# A nanobody against a staphylobilin-producing heme oxygenase

The surface covered by this nanobody lay across the strands, helices and loops of a bacterial staphylobilin-producing heme oxygenase. It offered aromatic and aliphatic side chains, a long loop rich in glycine and proline, and a scattering of charges.

Target sequence: MYLTINRFKVRPGQEAAFEEIWQNRESKLPDMDGFVEFHLFRGATTEEATIYLSHTLWRDKAAFDGWAKSQNFRGSHKGVRDHGTIYLGPPELEIYDSVQRISAKG

Starting nanobody: QLQLVESGGGLVQAGGSLRLSCTASGSTYSIGWFRQGPGKEREFVAVIVLFFPLLYYVDSVKGRFTISRDNAKNTLYLQMNSLKSEDTAVYYCAAKDFNDANRRYWGKGTRVTVSS

Co-folded model of the target and the binder:
């Protein structure tokens, strides 16, 4: 299992706007080869920020690489909006390999 | 290793325009610009995150700078308009690839000097 996380710092008061963008953007993930699971997690809100994690689980690195390559060859950024009123900075990518997996049921 | 080559820096009068380019040697998760002014720490300017896609600019350049890319050439551009003396800096292309999310790759920088 190969886990990719994007960490977002969202300005206090912009949580609904952030969540709306994200809920609409991930509609094609279920069709991707090797996609396993996606969650968008919201952390506690502080005076400085609300931290969000997009948690995407892939079968393996090759599945993620295939998806990532397709994103790099999409057209220009036409239609992409500046989200600076929502974010305190650029998101950070974190990547993990699974070293232990325990599922419900015994 | 991801390699980044900047070009397009120079001397320009306040109110003028300049376009920077950055060519990347491989696929990127994000690619953008940082700058370091005289006696200052390196600061974020603008980024494209290709995963979403998402554009983000630091507040001081919004409405004046435009980031864009040519996917066929794997080249990032920064169009800088209405330049101010405080925009004087060495501009660095910076990127993350998908192999090591904790590592940011840097170009050597291109100098922009805005004269009053």
């Amino acid at each position: 299992m190969y886990l990719t996380i994007n960490r977002f710092k969202v300005r206090p008061g912009q949580e609904a706007a952030f969540e709306e963008i994200w809920q609409n953007r991930e509609s094609k993930l279920p069709d991707m080869d090797g996609f396993v699971e996606f969650h968008l997690f919201r952390g506690a809100t502080t005076e400085e920020a609300t931290i969000y994690l997009s948690h995407t689980l892939w079968r393996d690195k090759a599945a993620f690489d295939g998806w990532a390559k397709s994103q790099n060859f999409r057209g220009s950024h036409k239609g992409v909006r500046d989200h600076g009123t929502i974010y305190l900075g650029p998101p950070e990518l974190e990547i993990y390999d699974s070293v232990q997996r325990i599922s419900a049921k015994g | 290793q991801l390699q980044l080559v900047e070009s397009g820096g120079g001397l320009v009068q306040a109110g003028g325009s300049l376009r920077l380019s950055c060519t990347a040697s491989g696929s990127t998760y994000s690619i953008g610009w940082f700058r370091q002014g005289p006696g200052k720490e390196r600061e974020f300017v603008a980024v494209i995150v290709l995963f979403f896609p998402l554009l983000y600019y630091v507040d001081s350049v919004k409405g004046r700078f435009t980031i864009s890319r040519d996917n066929a050439k794997n080249t990032l551009y920064l169009q800088m308009n209405s330049l101010k003396s405080e925009d004087t800096a060495v501009y660095y292309c910076a990127a993350k690839d998908f192999n090591d999310a904790n590592r940011r790759y840097w170009g050597k920088g291109t100098r922009v000097t805005v004269s009053s």

All structures and binding outcomes here were computed, and none was measured experimentally. Residues are numbered sequentially along each chain, without an antibody numbering scheme.

Initially, binder F51 and F52 lay against a patch formed by target N6, F8, W22 and W67. Binder residues 54 to 57 followed the long loop, and binder F98 met a target helix at F64 and A68. Each variant carried substitutions in the best binder so far, called the incumbent.

## S27R/F52Y

Introduced into the starting design, S27R/F52Y produced a loss in predicted binding. Binder S27 had grazed target N72, while F52 had rested against target N6, F8 and W22. The variant could not be placed reliably. An added hydroxyl may have suited that largely aromatic patch poorly, but the arginine could also have been responsible.

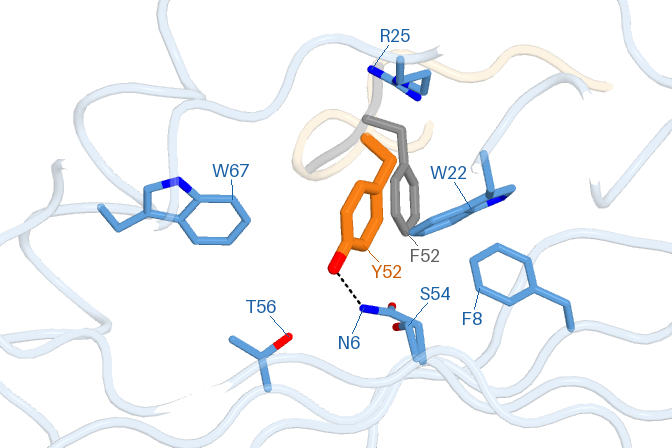
F52Y near target N6, F8 and W22, with the old side chain gray, the new one orange and target residues blue. Only one of the repeated predictions is pictured each time, with dashes for its possible hydrogen bonds; a bond that most other predictions lack is treated as absent in the text.

## F51L/L54E

The predicted effect of F51L/L54E, judged against the incumbent, was an improvement. At binder position 51, leucine kept target W67 and exchanged polar N6 for F64, plausibly a better partner for a hydrocarbon. Binder L54 had lain against target H83, Y87 and P91, whereas E54 only brushed R81. Elsewhere, binder D59 gained a salt bridge to target R11. Both substitutions were carried forward, their separate contributions unknown.

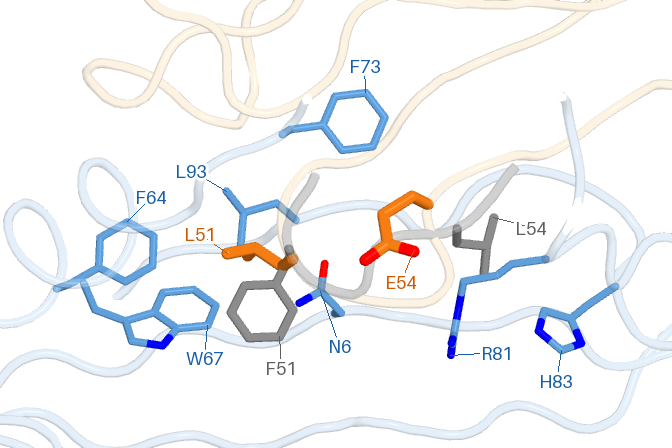
F51L/L54E with target F64, W67, R81 and H83.

## Y29F/F52L

With Y29F/F52L included, the binder was expected to underperform the incumbent. Binder Y29 had hydrogen-bonded to target N6 and touched L93, while F52 had met target W22 and R25. The pair removed a hydroxyl and an aromatic ring, but no dependable pose emerged to show which mattered.

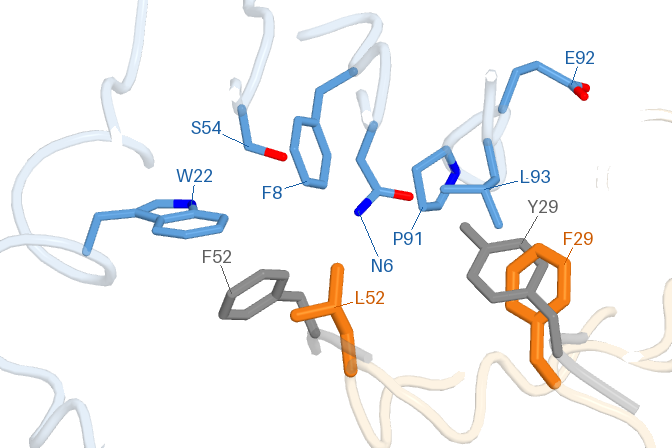
Y29F/F52L with target N6, W22 and L93.

## L51Y/L55N

The L51Y/L55N variant was predicted to bind less strongly than the incumbent. Binder Y51 retained target W67 but lost F64. Binder N55, like the leucine before it, only skimmed the target loop around V80. Both substitutions added polarity near nonpolar target groups, a possible source of the loss.

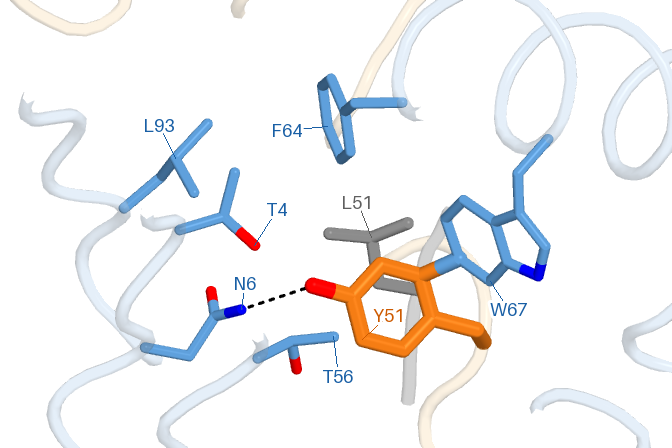
L51Y with target N6, F64 and W67.

## Y29I

When Y29I was introduced, modelled binding weakened. The binder's tyrosine had reached target N6 and L93, and the isoleucine variant had no trustworthy pose. A shorter, branched side chain may have been a poor replacement for the ring against these strands.

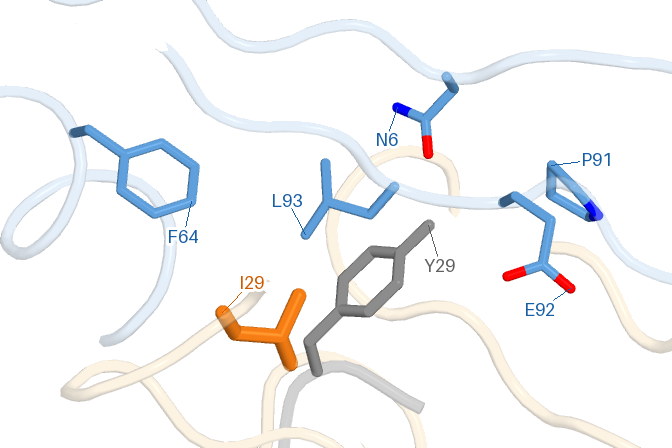
Y29I with target N6 and L93.

## L55I

With L55I, the binder performed like the incumbent in the predictions. Either isomer made only glancing contact with target G79, R81 and D82, so branching probably mattered little. Binder K62 gained a salt bridge to target D82 without net benefit, and L55 stayed.

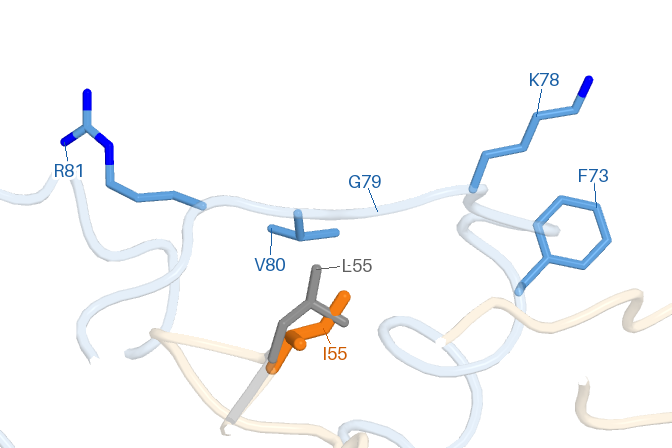
L55I beside target G79, V80 and R81.

## P53L

Introduced into the incumbent, P53L produced a gain in predicted binding. Binder P53 had leaned on target H83 and Y87. Leucine instead met target R74 and V80 and formed a main-chain hydrogen bond with R81. Proline lacks an amide hydrogen and restricts the backbone, so its removal may have let the loops pair more easily. Binder L51 also gained a backbone hydrogen bond to target Q71, although Y29 lost its bond to target N6. P53L was kept.

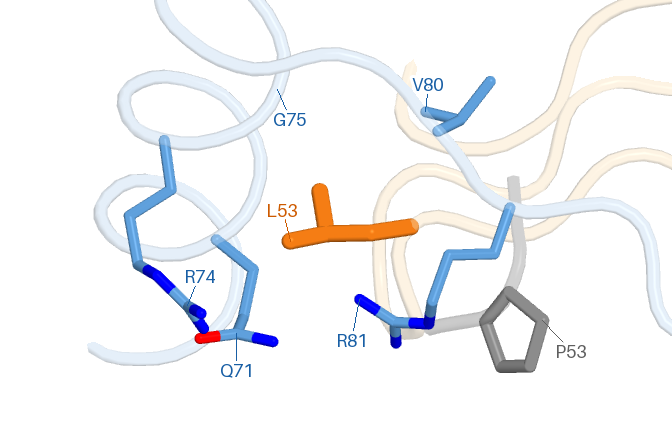
P53L near target R74, V80 and R81, with the old binder superimposed on the new pose.

## S30M

The effect of S30M on computed binding was neutral. Neither side chain held a lasting contact with the target, consistent with a position that contributed little. The incumbent stood.

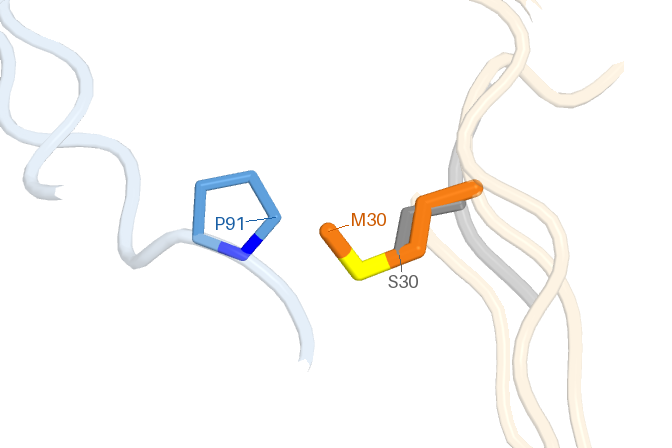
S30M with target P91.

## E54H/L55M

Carrying E54H/L55M, the binder was predicted to fall short of the incumbent. Binder E54 had by now formed a salt bridge with target R81 and a hydrogen bond to H83. Histidine gave these up and lay against target W22, H83 and Y87. The pose shifted, and the main-chain pairing of binder residue 55 moved from target R81 to H83. Losing the charge may have mattered, though the methionine's effect could not be separated.

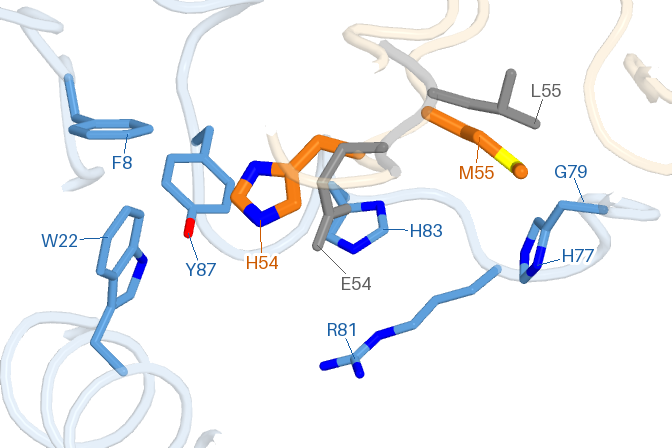
E54H/L55M with target W22, R81, H83 and Y87.

## N102Q

The N102Q variant was modelled to bind about as strongly as the incumbent. Binder N102 had touched target I95 and hydrogen-bonded to its backbone, whereas the longer glutamine scarcely reached that residue. The contacts did not explain why this cost so little. The substitution was not adopted.

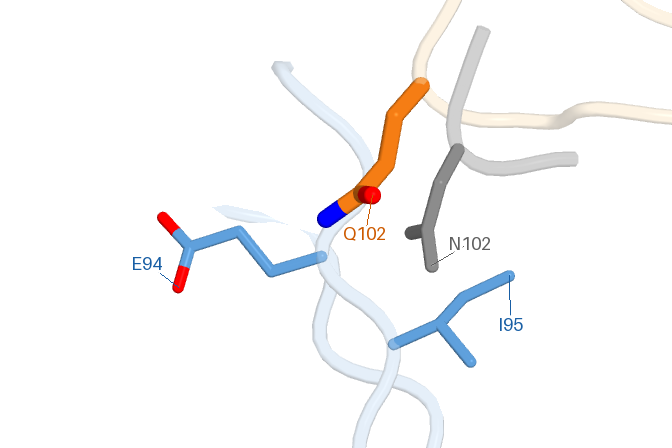
N102Q beside target E94 and I95.

## Y29F/S30M/A101P/N102Q

When Y29F/S30M/A101P/N102Q was introduced, predicted binding improved. Binder F29 kept target L93, and M30 still had no stable partner. Binder A101 had touched target L93 and I95, whereas proline met F64 and I95. Binder Q102 lay along target E94 and I95.

Proline may have stiffened the binder loop while supplying nonpolar surface. It was the only substitution not tried before, but it was not isolated here. All four were carried forward.

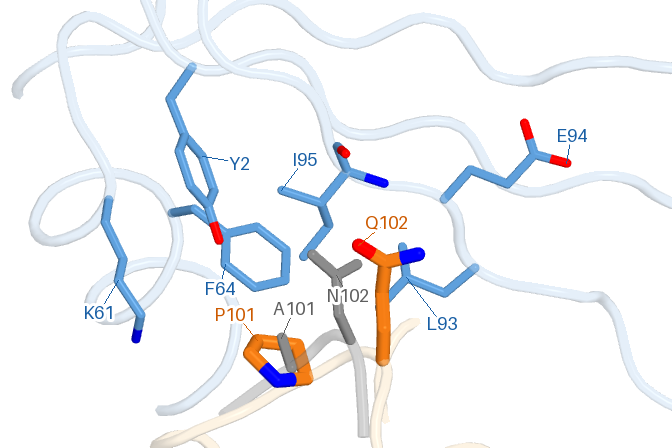
A101P/N102Q with target F64, E94 and I95.

## E54Y

With E54Y, the binder fell far below the incumbent in predicted binding. Binder E54 had contacted target R81 and hydrogen-bonded to H83. Tyrosine lay against target H83, Y87 and P91 but lost that bond and the arginine contact. As with histidine, ring packing apparently could not replace a carboxylate beside a positive charge.

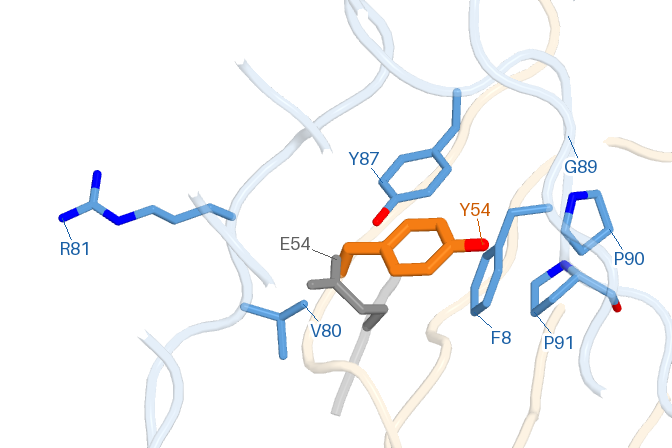
E54Y with target R81, Y87 and P91.

## F98L

Placed in the incumbent, F98L produced a large gain in predicted binding. Binder L98 preserved the backbone hydrogen bond to target K61 and the contacts with A68 and K69, and added D65. Binder I48 also gained target V80, and binder L51 gained target F64. The smaller side chain may have fitted the helix more closely and let other parts settle. This variant became the incumbent.

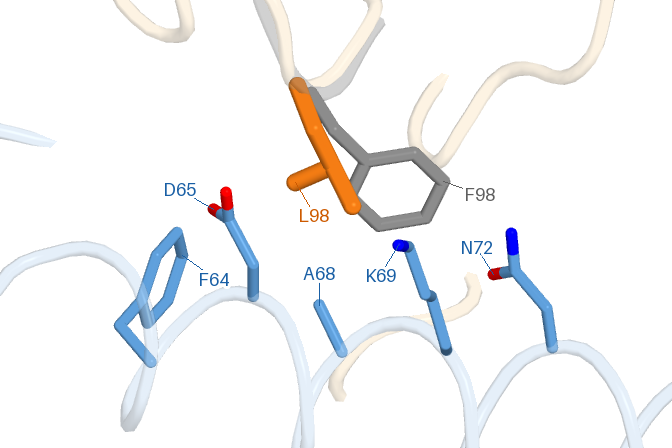
F98L against target D65, A68 and K69.

## L53D

The effect of L53D, judged against the incumbent, was a reduction in modelled binding. Binder L53 had rested on target R74 and paired with the backbone of R81. Aspartate only grazed target R74 and S76 and formed no salt bridge. The arginine seemed to serve here as a packing surface, which a short, charged side chain used poorly.

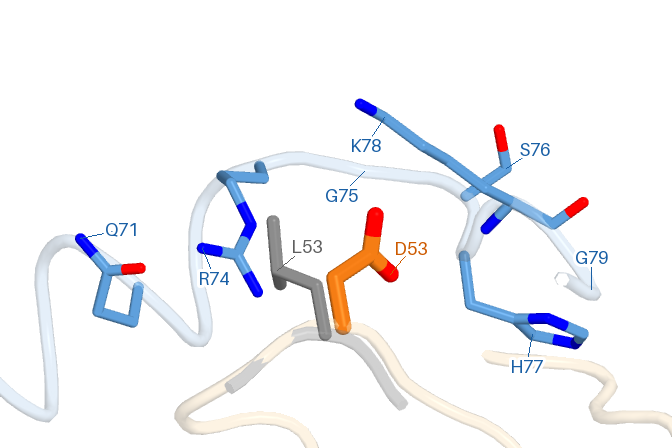
L53D with target R74 and S76.

## S27L/F29S/I48M/L98D

With S27L/F29S/I48M/L98D included, the binder was expected to trail the incumbent by a wide margin. Binder L27 lost serine's hydrogen bond to target N72, and S29 lost the ring's contact with target L93. Binder M48 kept target V80. Binder D98 hydrogen-bonded to target N72 but abandoned K61, D65, A68 and K69. Lost nonpolar packing was a plausible cause, though no single substitution could be blamed.

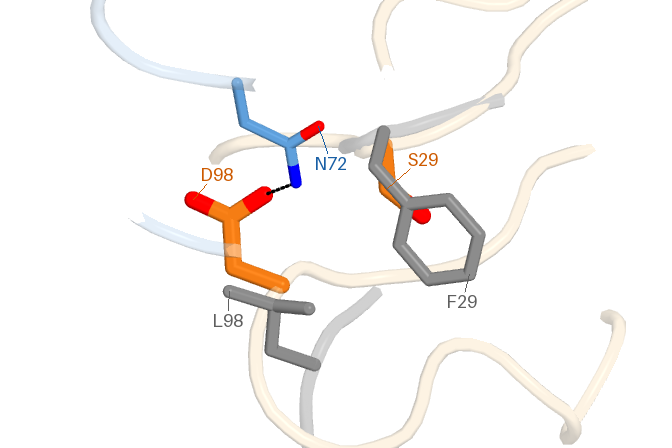
F29S/L98D near target N72, with the old binder superimposed on the new pose.

## F29Y/L51V

The F29Y/L51V variant was predicted to bind more weakly than the incumbent. Binder Y29 kept target L93 and recovered the hydrogen bond to N6. Binder V51 retained target W67 and A68 but lost F64 and the backbone bond to Q71. Valine's shorter reach may have outweighed any benefit from the hydroxyl.

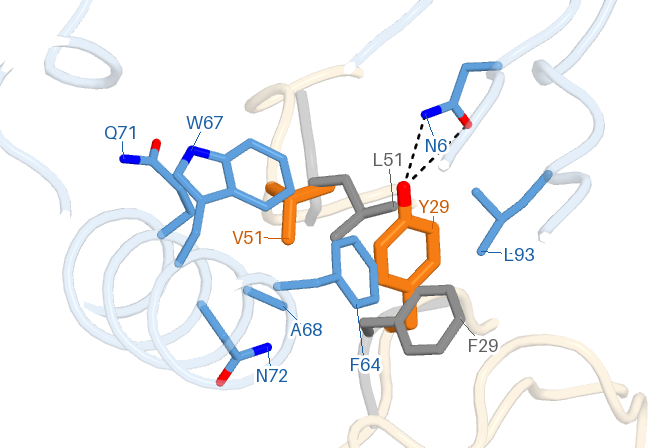
F29Y/L51V with target N6, F64, W67 and L93.

## F52L

When F52L was introduced, computed binding stayed about the same. Binder L52 kept target N6, F8 and P91 while losing W22, suggesting that an aliphatic side chain sufficed in this setting. F52 was retained.

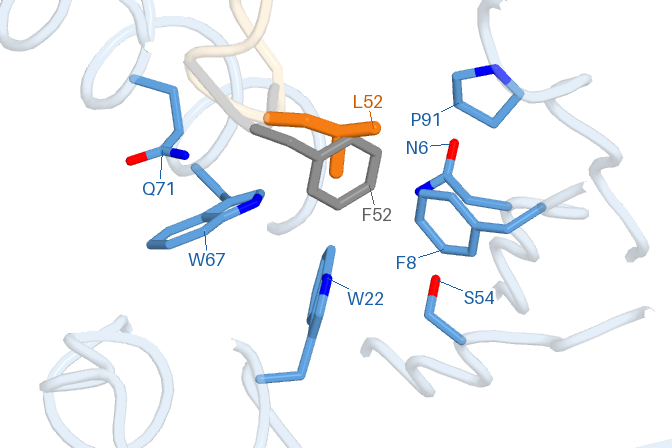
F52L with target N6, F8, W22 and P91.

## F52L/L53D

With F52L/L53D, the binder performed far worse than the incumbent in the predictions. Binder L52 held target N6 and F8 but lost W22 and P91, while D53 lost target R74 and R81 and found no lasting partner. The loss was larger than for L53D alone, so tolerance at position 52 may have depended on a well-anchored neighbour.

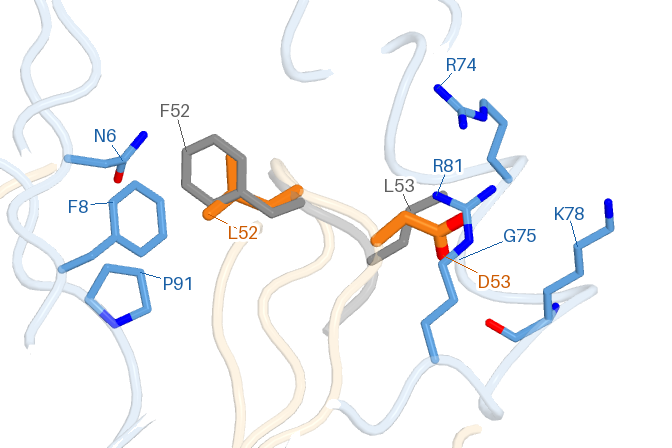
F52L/L53D with target N6, F8, R74 and R81.

## What the target wants from a binder

The best design overall was the F98L variant, predicted to bind far better than the start. It carried Y29F/S30M/F51L/P53L/L54E/F98L/A101P/N102Q.

Final nanobody: QLQLVESGGGLVQAGGSLRLSCTASGSTFMIGWFRQGPGKEREFVAVIVLLFLELYYVDSVKGRFTISRDNAKNTLYLQMNSLKSEDTAVYYCAAKDLNDPQRRYWGKGTRVTVSS

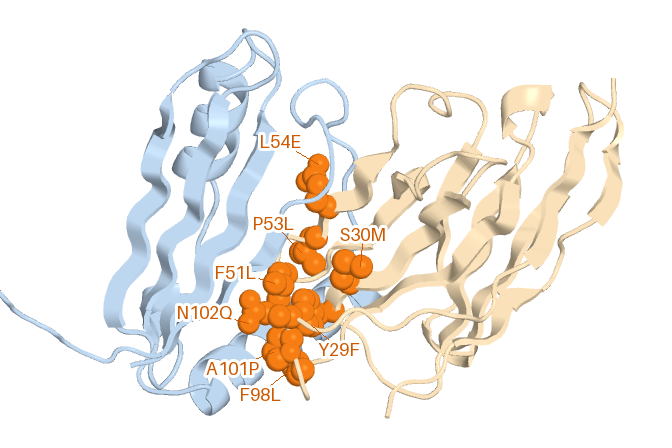
The final complex, with the target pale blue, the binder pale orange and side chains differing from the start as orange spheres.

The clearest predicted preferences came from single substitutions. They favored leucine at binder position 98 against the target helix, leucine at 53 with its backbone paired to target R81, and glutamate at 54 beside target R81 and H83.

Less decisively, the predictions favored binder L51 reaching target F64 and W67, an aromatic ring at binder position 29 over target L93, and binder P101 near target I95. Binder position 52 accepted phenylalanine or leucine while L53 was present, and positions 30 and 102 tolerated the substitutions tried. Binder F44, V47, V49 and Y56 covered target G89 to P91 but were never varied.

The predictions argued against aspartate at binder position 53, rings at 54, isoleucine at 29 and, less certainly, small polar residues at 29 and 98. Overall, they favored nonpolar side chains of fitting size on the helix and strands, with backbone pairing and a well-placed carboxylate along the loop.